The target was a DUF3253 domain-containing protein from Camelimonas.

Target sequence: MQRRRGVGVHLGLEEAARALLRAAGEGELVDPAVIARAVGGEKPEGWGPLMQPLRLALVKLAHDGSVIIYRKGTPADPDTFRGLYKVGRGPNFDVWEI

Starting nanobody, numbered sequentially along the chain: EVQLVESGGGQVETGGSLRLSCQASGSISSIEYIAWFRQRPGKEREFVATIFWDPPLTTYGSSVKGRFTISRDNAKSTVYLQMNSLKPEDTAVYYCYARLKRGRSWGQGTQVTVSS

A model of the two together, with the target as the first chain:
Amino acid sequence: MQRRRGVGVHLGLEEAARALLRAAGEGELVDPAVIARAVGGEKPEGWGPLMQPLRLALVKLAHDGSVIIYRKGTPADPDTFRGLYKVGRGPNFDVWEI
Amino acid sequence: EVQLVESGGGQVETGGSLRLSCQASGSISSIEYIAWFRQRPGKEREFVATIFWDPPLTTYGSSVKGRFTISRDNAKSTVYLQMNSLKPEDTAVYYCYARLKRGRSWGQGTQVTVSS
Repeated sequence: MQRRRGVGVHLGLEEAARALLRAAGEGELVDPAVIARAVGGEKPEGWGPLMQPLRLALVKLAHDGSVIIYRKGTPADPDTFRGLYKVGRGPNFDVWEI
Repeated sequence: EVQLVESGGGQVETGGSLRLSCQASGSISSIEYIAWFRQRPGKEREFVATIFWDPPLTTYGSSVKGRFTISRDNAKSTVYLQMNSLKPEDTAVYYCYARLKRGRSWGQGTQVTVSS
């Protein structure tokens, strides 16, 4: 059942990031707004507030090697990057597949 | 294809240091990045560190950041993992991993044992 704040099923932001990276395929980059919309819905009041907590979750995933942060197609330092970014599969993402 | 050979493992006391090497051979121009992983007995492989070729960027797992340094020597086609301030929980088999433009490659692993 949808909540009044526009958030449907409360999916973990990390789980949504992994699912979308898996769906996009090896070597593909995903826009964080796409991940936020998957959790918070298509309306800006639903997904917009998720962008900052998602950024923190993606930095945590980068520290465990699951994702790589990219700026303008180039890997970026998860501890210092600024501005628009995308995420791709990291080394730890691929090695756990069977 | 790319072949990876790890070396430099061994036994060391808590607080000590070791330097691991990962020598790459074959189509090394296809490497996008090299990473180190480790596997403790009975545990899943854990990410340790990554070094990207272009731009040259290093990233670290939170359990090793500040203690381990990944680097490379292009002349020798070798990536190093300098491990300082070692703890018993760093005991593991350490694996080198290469991501290529097409495909991936693993080394055979080298044992690191940190005694109390």

All structures and binding outcomes described here came from prediction, and none was measured.

## Variant 1: position 52

Carrying Phe52 to His, the binder was essentially unchanged in predicted binding. Phe52, in CDR2, had rested against Ile68 and Pro75 of the target, whereas histidine reached only Pro75. A smaller, more polar ring apparently served about as well. The starting design remained the template, the best design so far and the basis for the next variant.

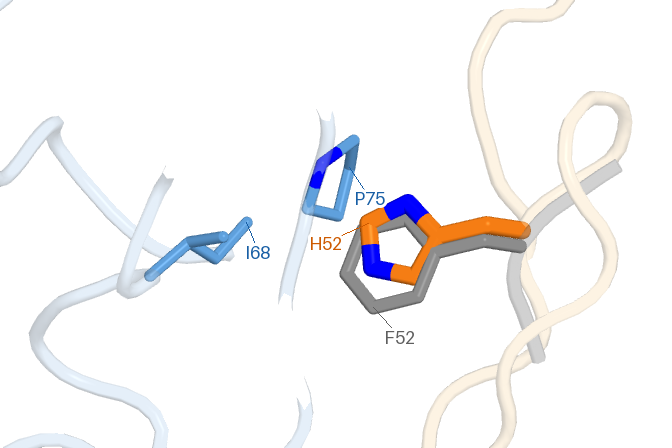
Phe52 to His beside target Ile68 and Pro75, with the old side chain in gray, the new one in orange and target residues in blue. Each close-up shows one of several predicted models, with close polar atoms joined by dashes; some don't hold up in repeat predictions, and the text doesn't count them.

## Variant 2: position 34

The Ile34 to Val form was predicted to grip the target about as tightly as the template. Neither side chain made lasting contact with the target from this CDR1 position, so removing a methyl group probably mattered little. Ile34 was retained.

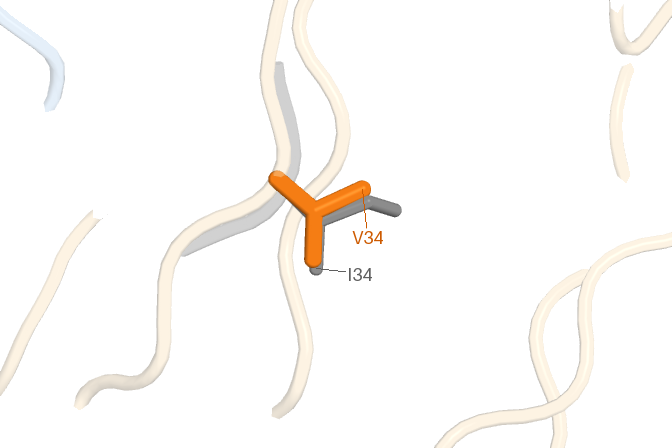
Ile34 to Val, with no target residue near enough to be drawn.

## Variant 3: positions 33, 52 and 99

Under Tyr33 to Glu, Phe52 to Leu and Arg99 to Tyr, predicted binding was far worse, and the binder could not be placed reliably. In the template, Tyr33 of CDR1 covered target Ile68 and Pro91, while Arg99 of CDR3 formed salt bridges with target Glu26 and Asp94. The variant brought a charge to a nonpolar patch, removed the ring at 52 and withdrew a positive charge from two acids. Any of these could have contributed, and none was kept.

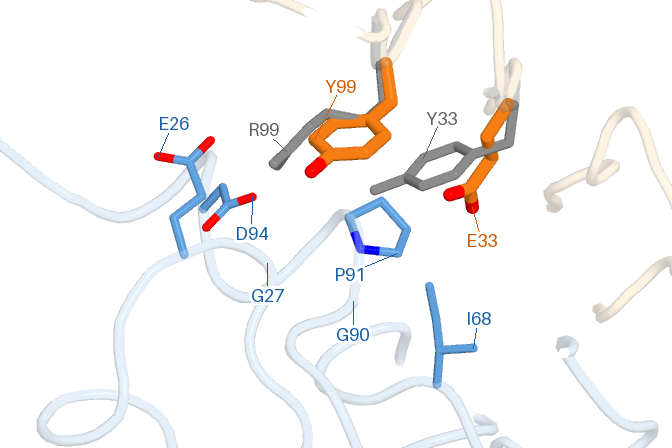
Arg99 to Tyr and Tyr33 to Glu, overlaid on the template's pose near target Glu26, Ile68, Pro91 and Asp94.

## Variant 4: positions 28, 55 and 99

Predicted binding after Ile28 to Val, Pro55 to His and Arg99 to Lys was stronger. Position 28, in CDR1, had no stable contact before or after. In CDR2, Pro55 had touched only target Thr74, but histidine lay against both Thr74 and Pro75 and hydrogen-bonded to the Pro75 backbone. Lys99 preserved the salt bridge to target Glu26 while giving up the one to Asp94.

The added contacts made His55 a plausible source of the gain, although the changes were not tested separately. All three entered the new template.

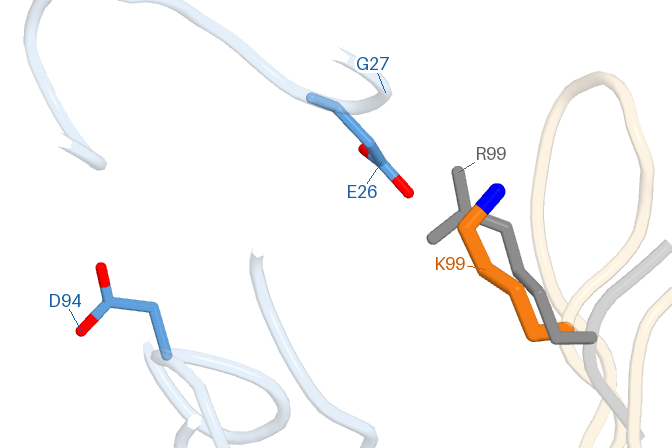
Arg99 to Lys beside target Glu26, Gly27 and Asp94.

## Variant 5: position 104

When the binder underwent Arg104 to Asn, its complex was predicted to form far less readily. In the template, this CDR3 arginine formed a salt bridge with target Glu26. Asparagine, shorter and uncharged, held no persistent contact. The size of the loss suggested that Lys99 alone was not enough to engage this acidic part of the target, and Arg104 stayed.

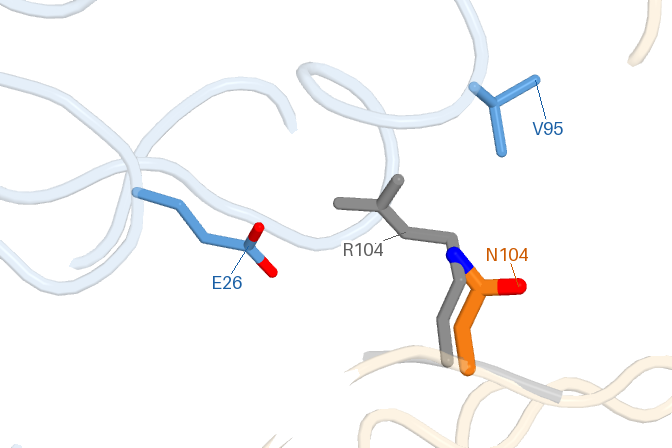
Arg104 to Asn beside target Glu26 and Val95.

## Variant 6: position 57

The predicted effect of Leu57 to Val was favorable for binding. Leucine, in CDR2, had spanned Pro75, Ala76 and Asp77 of a target loop, and valine touched only the first two. Elsewhere, the binder's framework residue Phe47 gained contact with target His63, while His55 lost its backbone hydrogen bond.

A compact nonpolar side chain may have let the binder settle more comfortably against the loop, though the contacts did not clearly account for the gain. Val57 joined the template, in which Arg104 now paired with both Glu26 and Asp94 of the target.

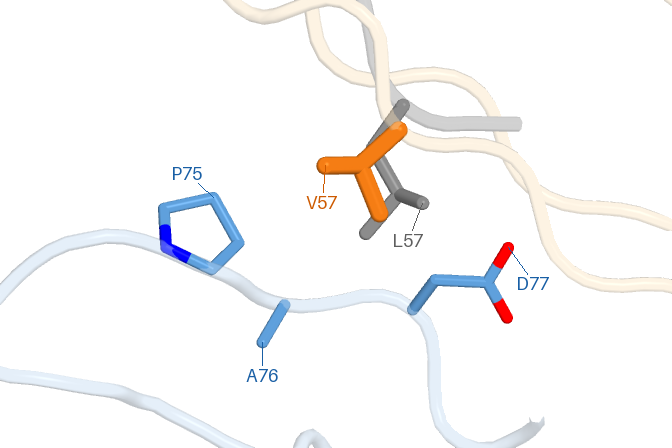
Leu57 to Val beside target Pro75, Ala76 and Asp77.

## Variant 7: position 33

Carrying Tyr33 to Lys, the binder was severely impaired in predicted binding, and no reliable model of the complex emerged. Tyrosine had offered a broad, flat face to target Ile68 and Pro91. Lysine is narrow and flexible, and its charge is costly to bury, so it was probably a poor cover for these nonpolar residues. The template kept Tyr33.

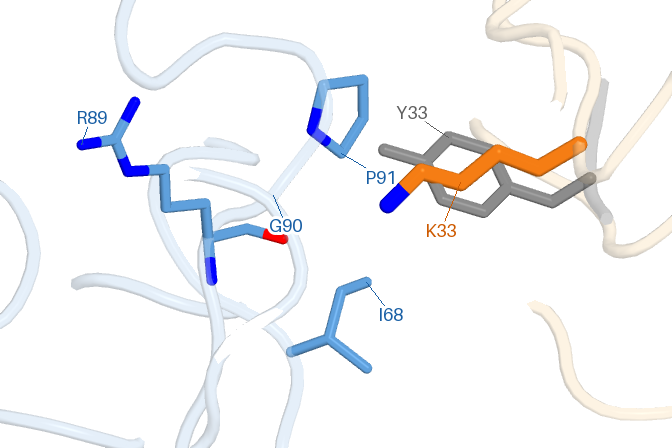
Tyr33 to Lys beside target Ile68, Arg89, Gly90 and Pro91.

## Variant 8: positions 33, 55 and 104

The form with Tyr33 to Lys, His55 to Ile and Arg104 to Lys was predicted to grip the target far less tightly. Its position on the target was uncertain, so no new contacts could be assigned. Lys33 had already caused a large loss alone. The result therefore said little about replacing the histidine beside target Thr74 and Pro75, or about whether lysine could assume the salt bridges of Arg104. The variant was discarded.

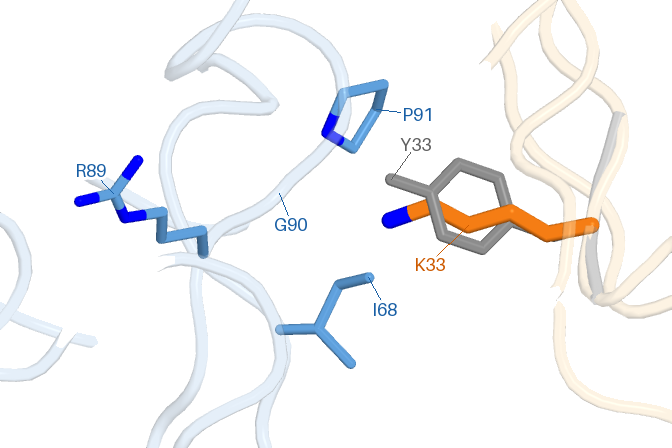
Tyr33 to Lys, overlaid on the template's pose near target Ile68, Arg89, Gly90 and Pro91.

## Variant 9: position 55

Under His55 to Val, predicted binding was much worse. Histidine had lain against target Thr74 and Pro75, but valine maintained contact with neither. The binder's Arg104 also lost its salt bridge to target Asp94, and a new contact between framework Arg45 and target Trp96 did not compensate. Valine was probably too short to reach the loop, and the distant effects suggested a shift of the whole binder. His55 was retained.

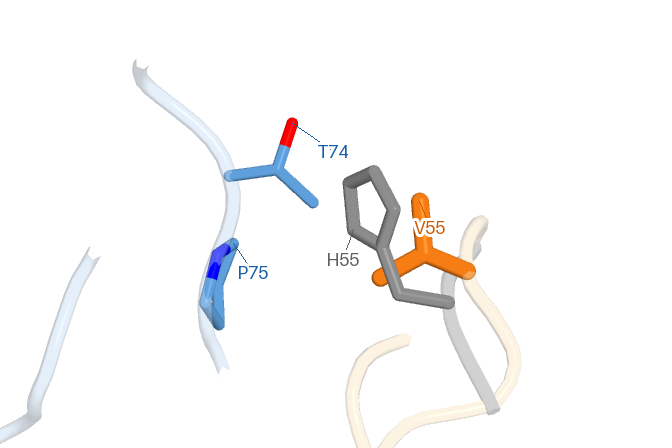
His55 to Val beside target Thr74 and Pro75.

## Variant 10: positions 33, 97 and 104

Predicted binding after Tyr33 to Phe, Tyr97 to Asp and Arg104 to Gln was far weaker, with no dependable placement of the binder. Phenylalanine preserved the ring at 33. Aspartate, however, replaced a CDR3 ring that had rested on target Pro91 with a negative charge near target Asp94, and glutamine could not form the salt bridges of Arg104. These two seemed the likelier causes, but their effects could not be separated. The template stood.

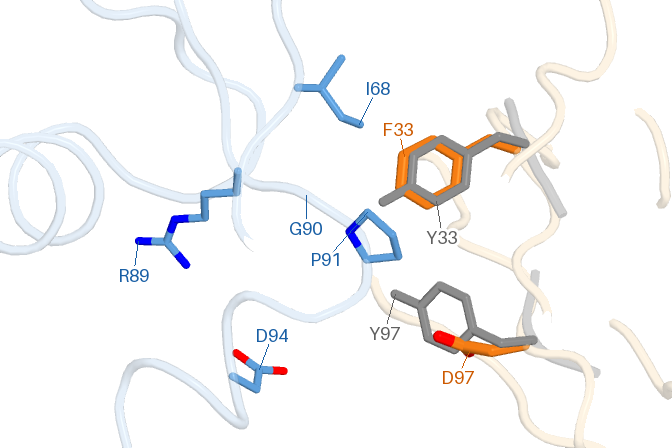
Tyr33 to Phe and Tyr97 to Asp near target Ile68, Pro91 and Asp94.

## Variant 11: positions 33, 52 and 99

With Tyr33 to Phe, Phe52 to Ser and Lys99 to Arg, the complex was expected to form much less readily. Phe33 still covered target Ile68 and Pro91 and also touched Gly90. Arg99 kept the salt bridge to target Glu26 and added a hydrogen bond to the Gly90 backbone. Ser52 touched target Pro75 but not Ile68. Elsewhere, the binder's Thr50 and Val57 gained contact with target Pro91 and Asp77, respectively, while His55 lost Pro75.

The contacts did not readily explain so large a decline, since His52 had also given up Ile68 without evident cost. Losing the ring at 52 altogether, or the hydroxyl at 33, may have mattered. None of the changes was adopted.

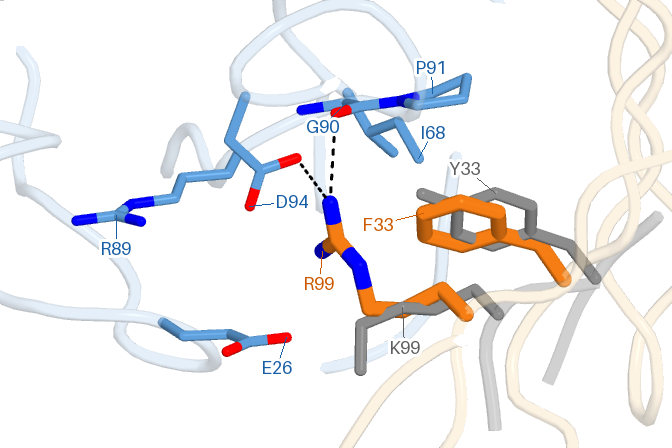
Tyr33 to Phe and Lys99 to Arg near target Glu26, Ile68, Gly90 and Pro91.

## Variant 12: position 57

Val57 to Ser was predicted to be unfavorable for binding. Serine stayed against target Pro75 and formed a hydrogen bond to its backbone, but lost the contact valine had made with Ala76. Together with the earlier leucine result, this suggested that the site preferred a modest nonpolar side chain, and that a hydrogen bond was no substitute for that fit. Val57 remained.

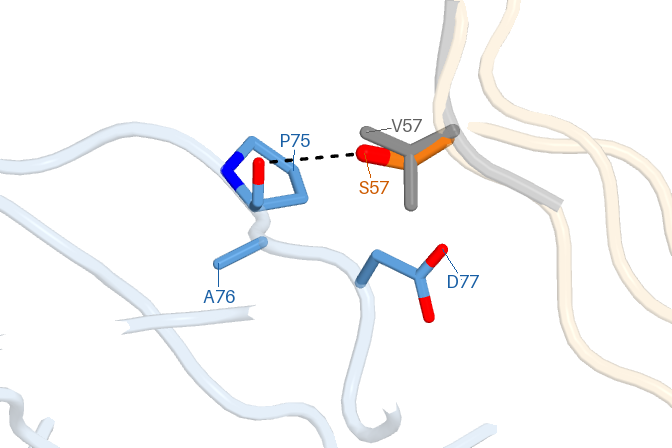
Val57 to Ser beside target Pro75, Ala76 and Asp77.

## Variant 13: positions 33, 52 and 97

Carrying Tyr33 to Asn, Phe52 to Tyr and Tyr97 to Val, the binder was greatly impaired in predicted binding and had no well-defined pose. Both tyrosines that had covered target Pro91 gave way to smaller residues, which probably left that surface poorly enclosed. Whether the extra hydroxyl at 52 was tolerated near target Ile68 and Pro75 could not be judged. The template was unchanged.

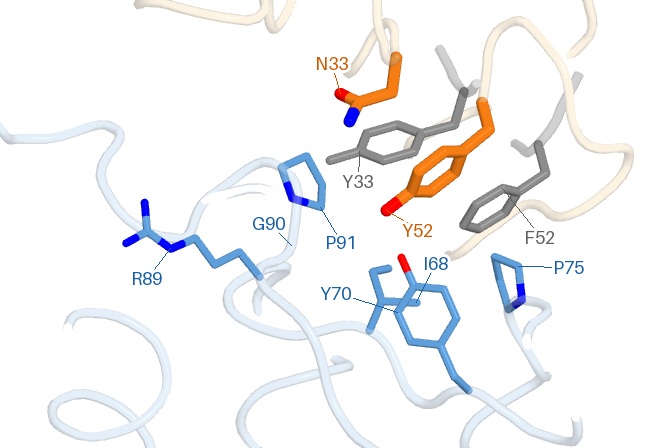
Phe52 to Tyr and Tyr33 to Asn near target Ile68, Tyr70, Pro75 and Pro91.

## Variant 14: positions 35, 57 and 99

The form with Ala35 to Trp, Val57 to Met and Lys99 to His was predicted to hold the target far less tightly, and its placement was unresolved. Ala35, in CDR1, already touched target Pro91, so tryptophan may have found no room. Methionine lengthened the side chain facing target Pro75 and Ala76, and histidine, mostly neutral, would be a poor salt-bridge partner for target Glu26. No single cause could be assigned, and all three changes were dropped.

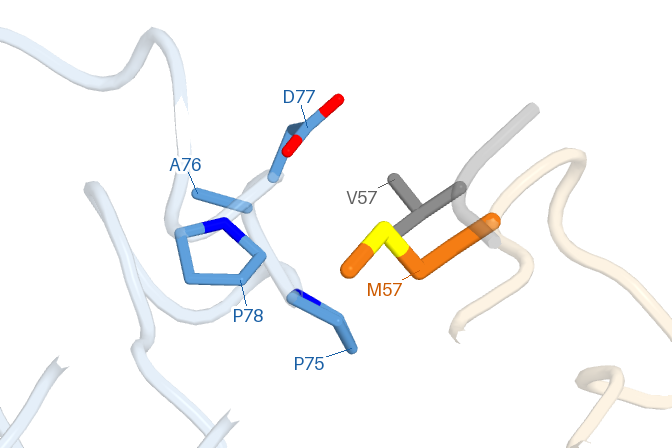
Val57 to Met beside target Pro75, Ala76, Asp77 and Pro78.

## Variant 15: position 33

Under Tyr33 to Leu, predicted binding was worse, though the loss was smaller than with lysine. Leucine kept the contact with target Pro91 but no longer reached Ile68. Nonpolar character thus seemed to meet part of the requirement, with the length and breadth of tyrosine helping to bridge the two residues. Tyr33 stayed in the template.

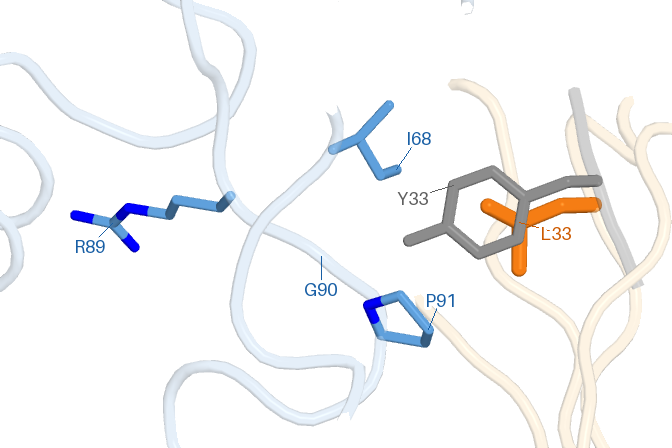
Tyr33 to Leu beside target Ile68, Arg89, Gly90 and Pro91.

## Variant 16: positions 33, 55 and 97

Predicted binding after Tyr33 to Ser, His55 to Lys and Tyr97 to Met was much weaker. Ser33 lost both Ile68 and Pro91 of the target, and Lys55 only grazed target Gly73 and Pro75, although Met97 still lay against Pro91. The binder's Phe47 lost target Asn92 and Arg104 lost Asp94, while Arg45 picked up Trp96. These shifts resembled those seen with Val55 and suggested a loosening at several points. The variant was not carried forward.

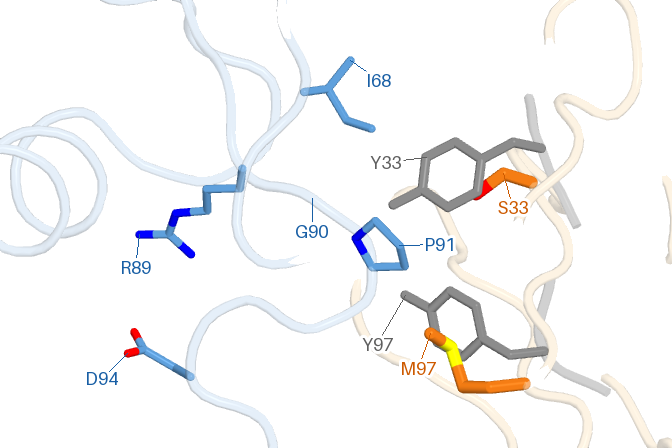
Tyr33 to Ser and Tyr97 to Met near target Ile68, Pro91 and Asp94.

## Variant 17: position 50

When the binder underwent Thr50 to Phe, its complex was predicted to form less readily. Threonine, in CDR2, had only brushed target Pro91, whereas phenylalanine packed against both Ile68 and Pro91. The new contacts did not explain the decline, though another ring may have crowded a patch already served by the binder's Tyr33, Phe47 and Phe52. Thr50 was kept.

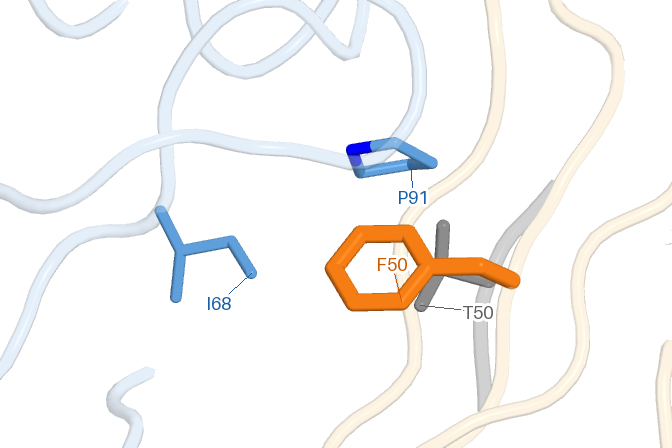
Thr50 to Phe beside target Ile68 and Pro91.

## The final design and what the predictions favored

The best design was variant 6, which combined Ile28 to Val, Pro55 to His, Leu57 to Val and Arg99 to Lys. Its predicted binding was far better than that of the starting nanobody, and its interface was modelled with moderate confidence.

Final sequence: EVQLVESGGGQVETGGSLRLSCQASGSVSSIEYIAWFRQRPGKEREFVATIFWDHPVTTYGSSVKGRFTISRDNAKSTVYLQMNSLKPEDTAVYYCYAKLKRGRSWGQGTQVTVSS

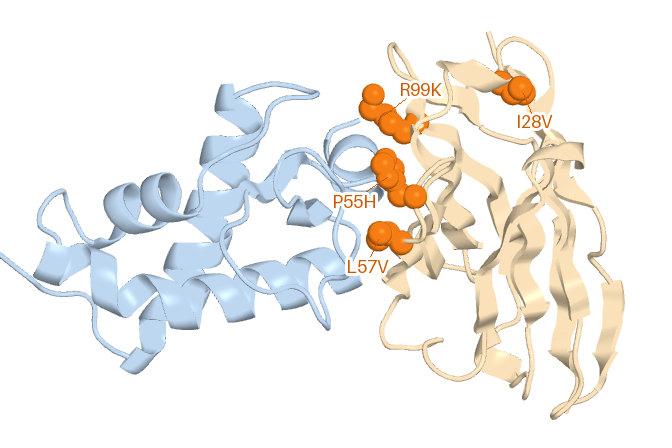
The final complex, with the target in pale blue, the binder in pale orange and side chains that differ from the start as orange spheres.

The predictions favored a largely aromatic pocket around target Pro91, built from the binder's Tyr33, Phe37, Phe47 and Tyr97, with the small Ala35 alongside. Tyr33, which also reached Ile68 on a target strand, outperformed both leucine and lysine. The other pocket residues were never changed alone, so their importance was inferred mainly from contacts.

Against the target loop from Thr74 to Ala76, the predictions favored histidine at binder position 55 and the compact, nonpolar valine at 57. Either phenylalanine or histidine served at 52. Target Glu26 and Asp94 called for positive charge, with the clearest evidence for Arg104, supported by Lys99. Two untested framework contacts completed the interface: a salt bridge from Lys65 to target Asp79 and a backbone hydrogen bond between Tyr60 and target His63.

The changes to avoid, on these predictions, were a charged or smaller side chain at 33, a short branched one at 55, a small polar one at 57, a bulky ring at 50 and loss of the positive charge at 104.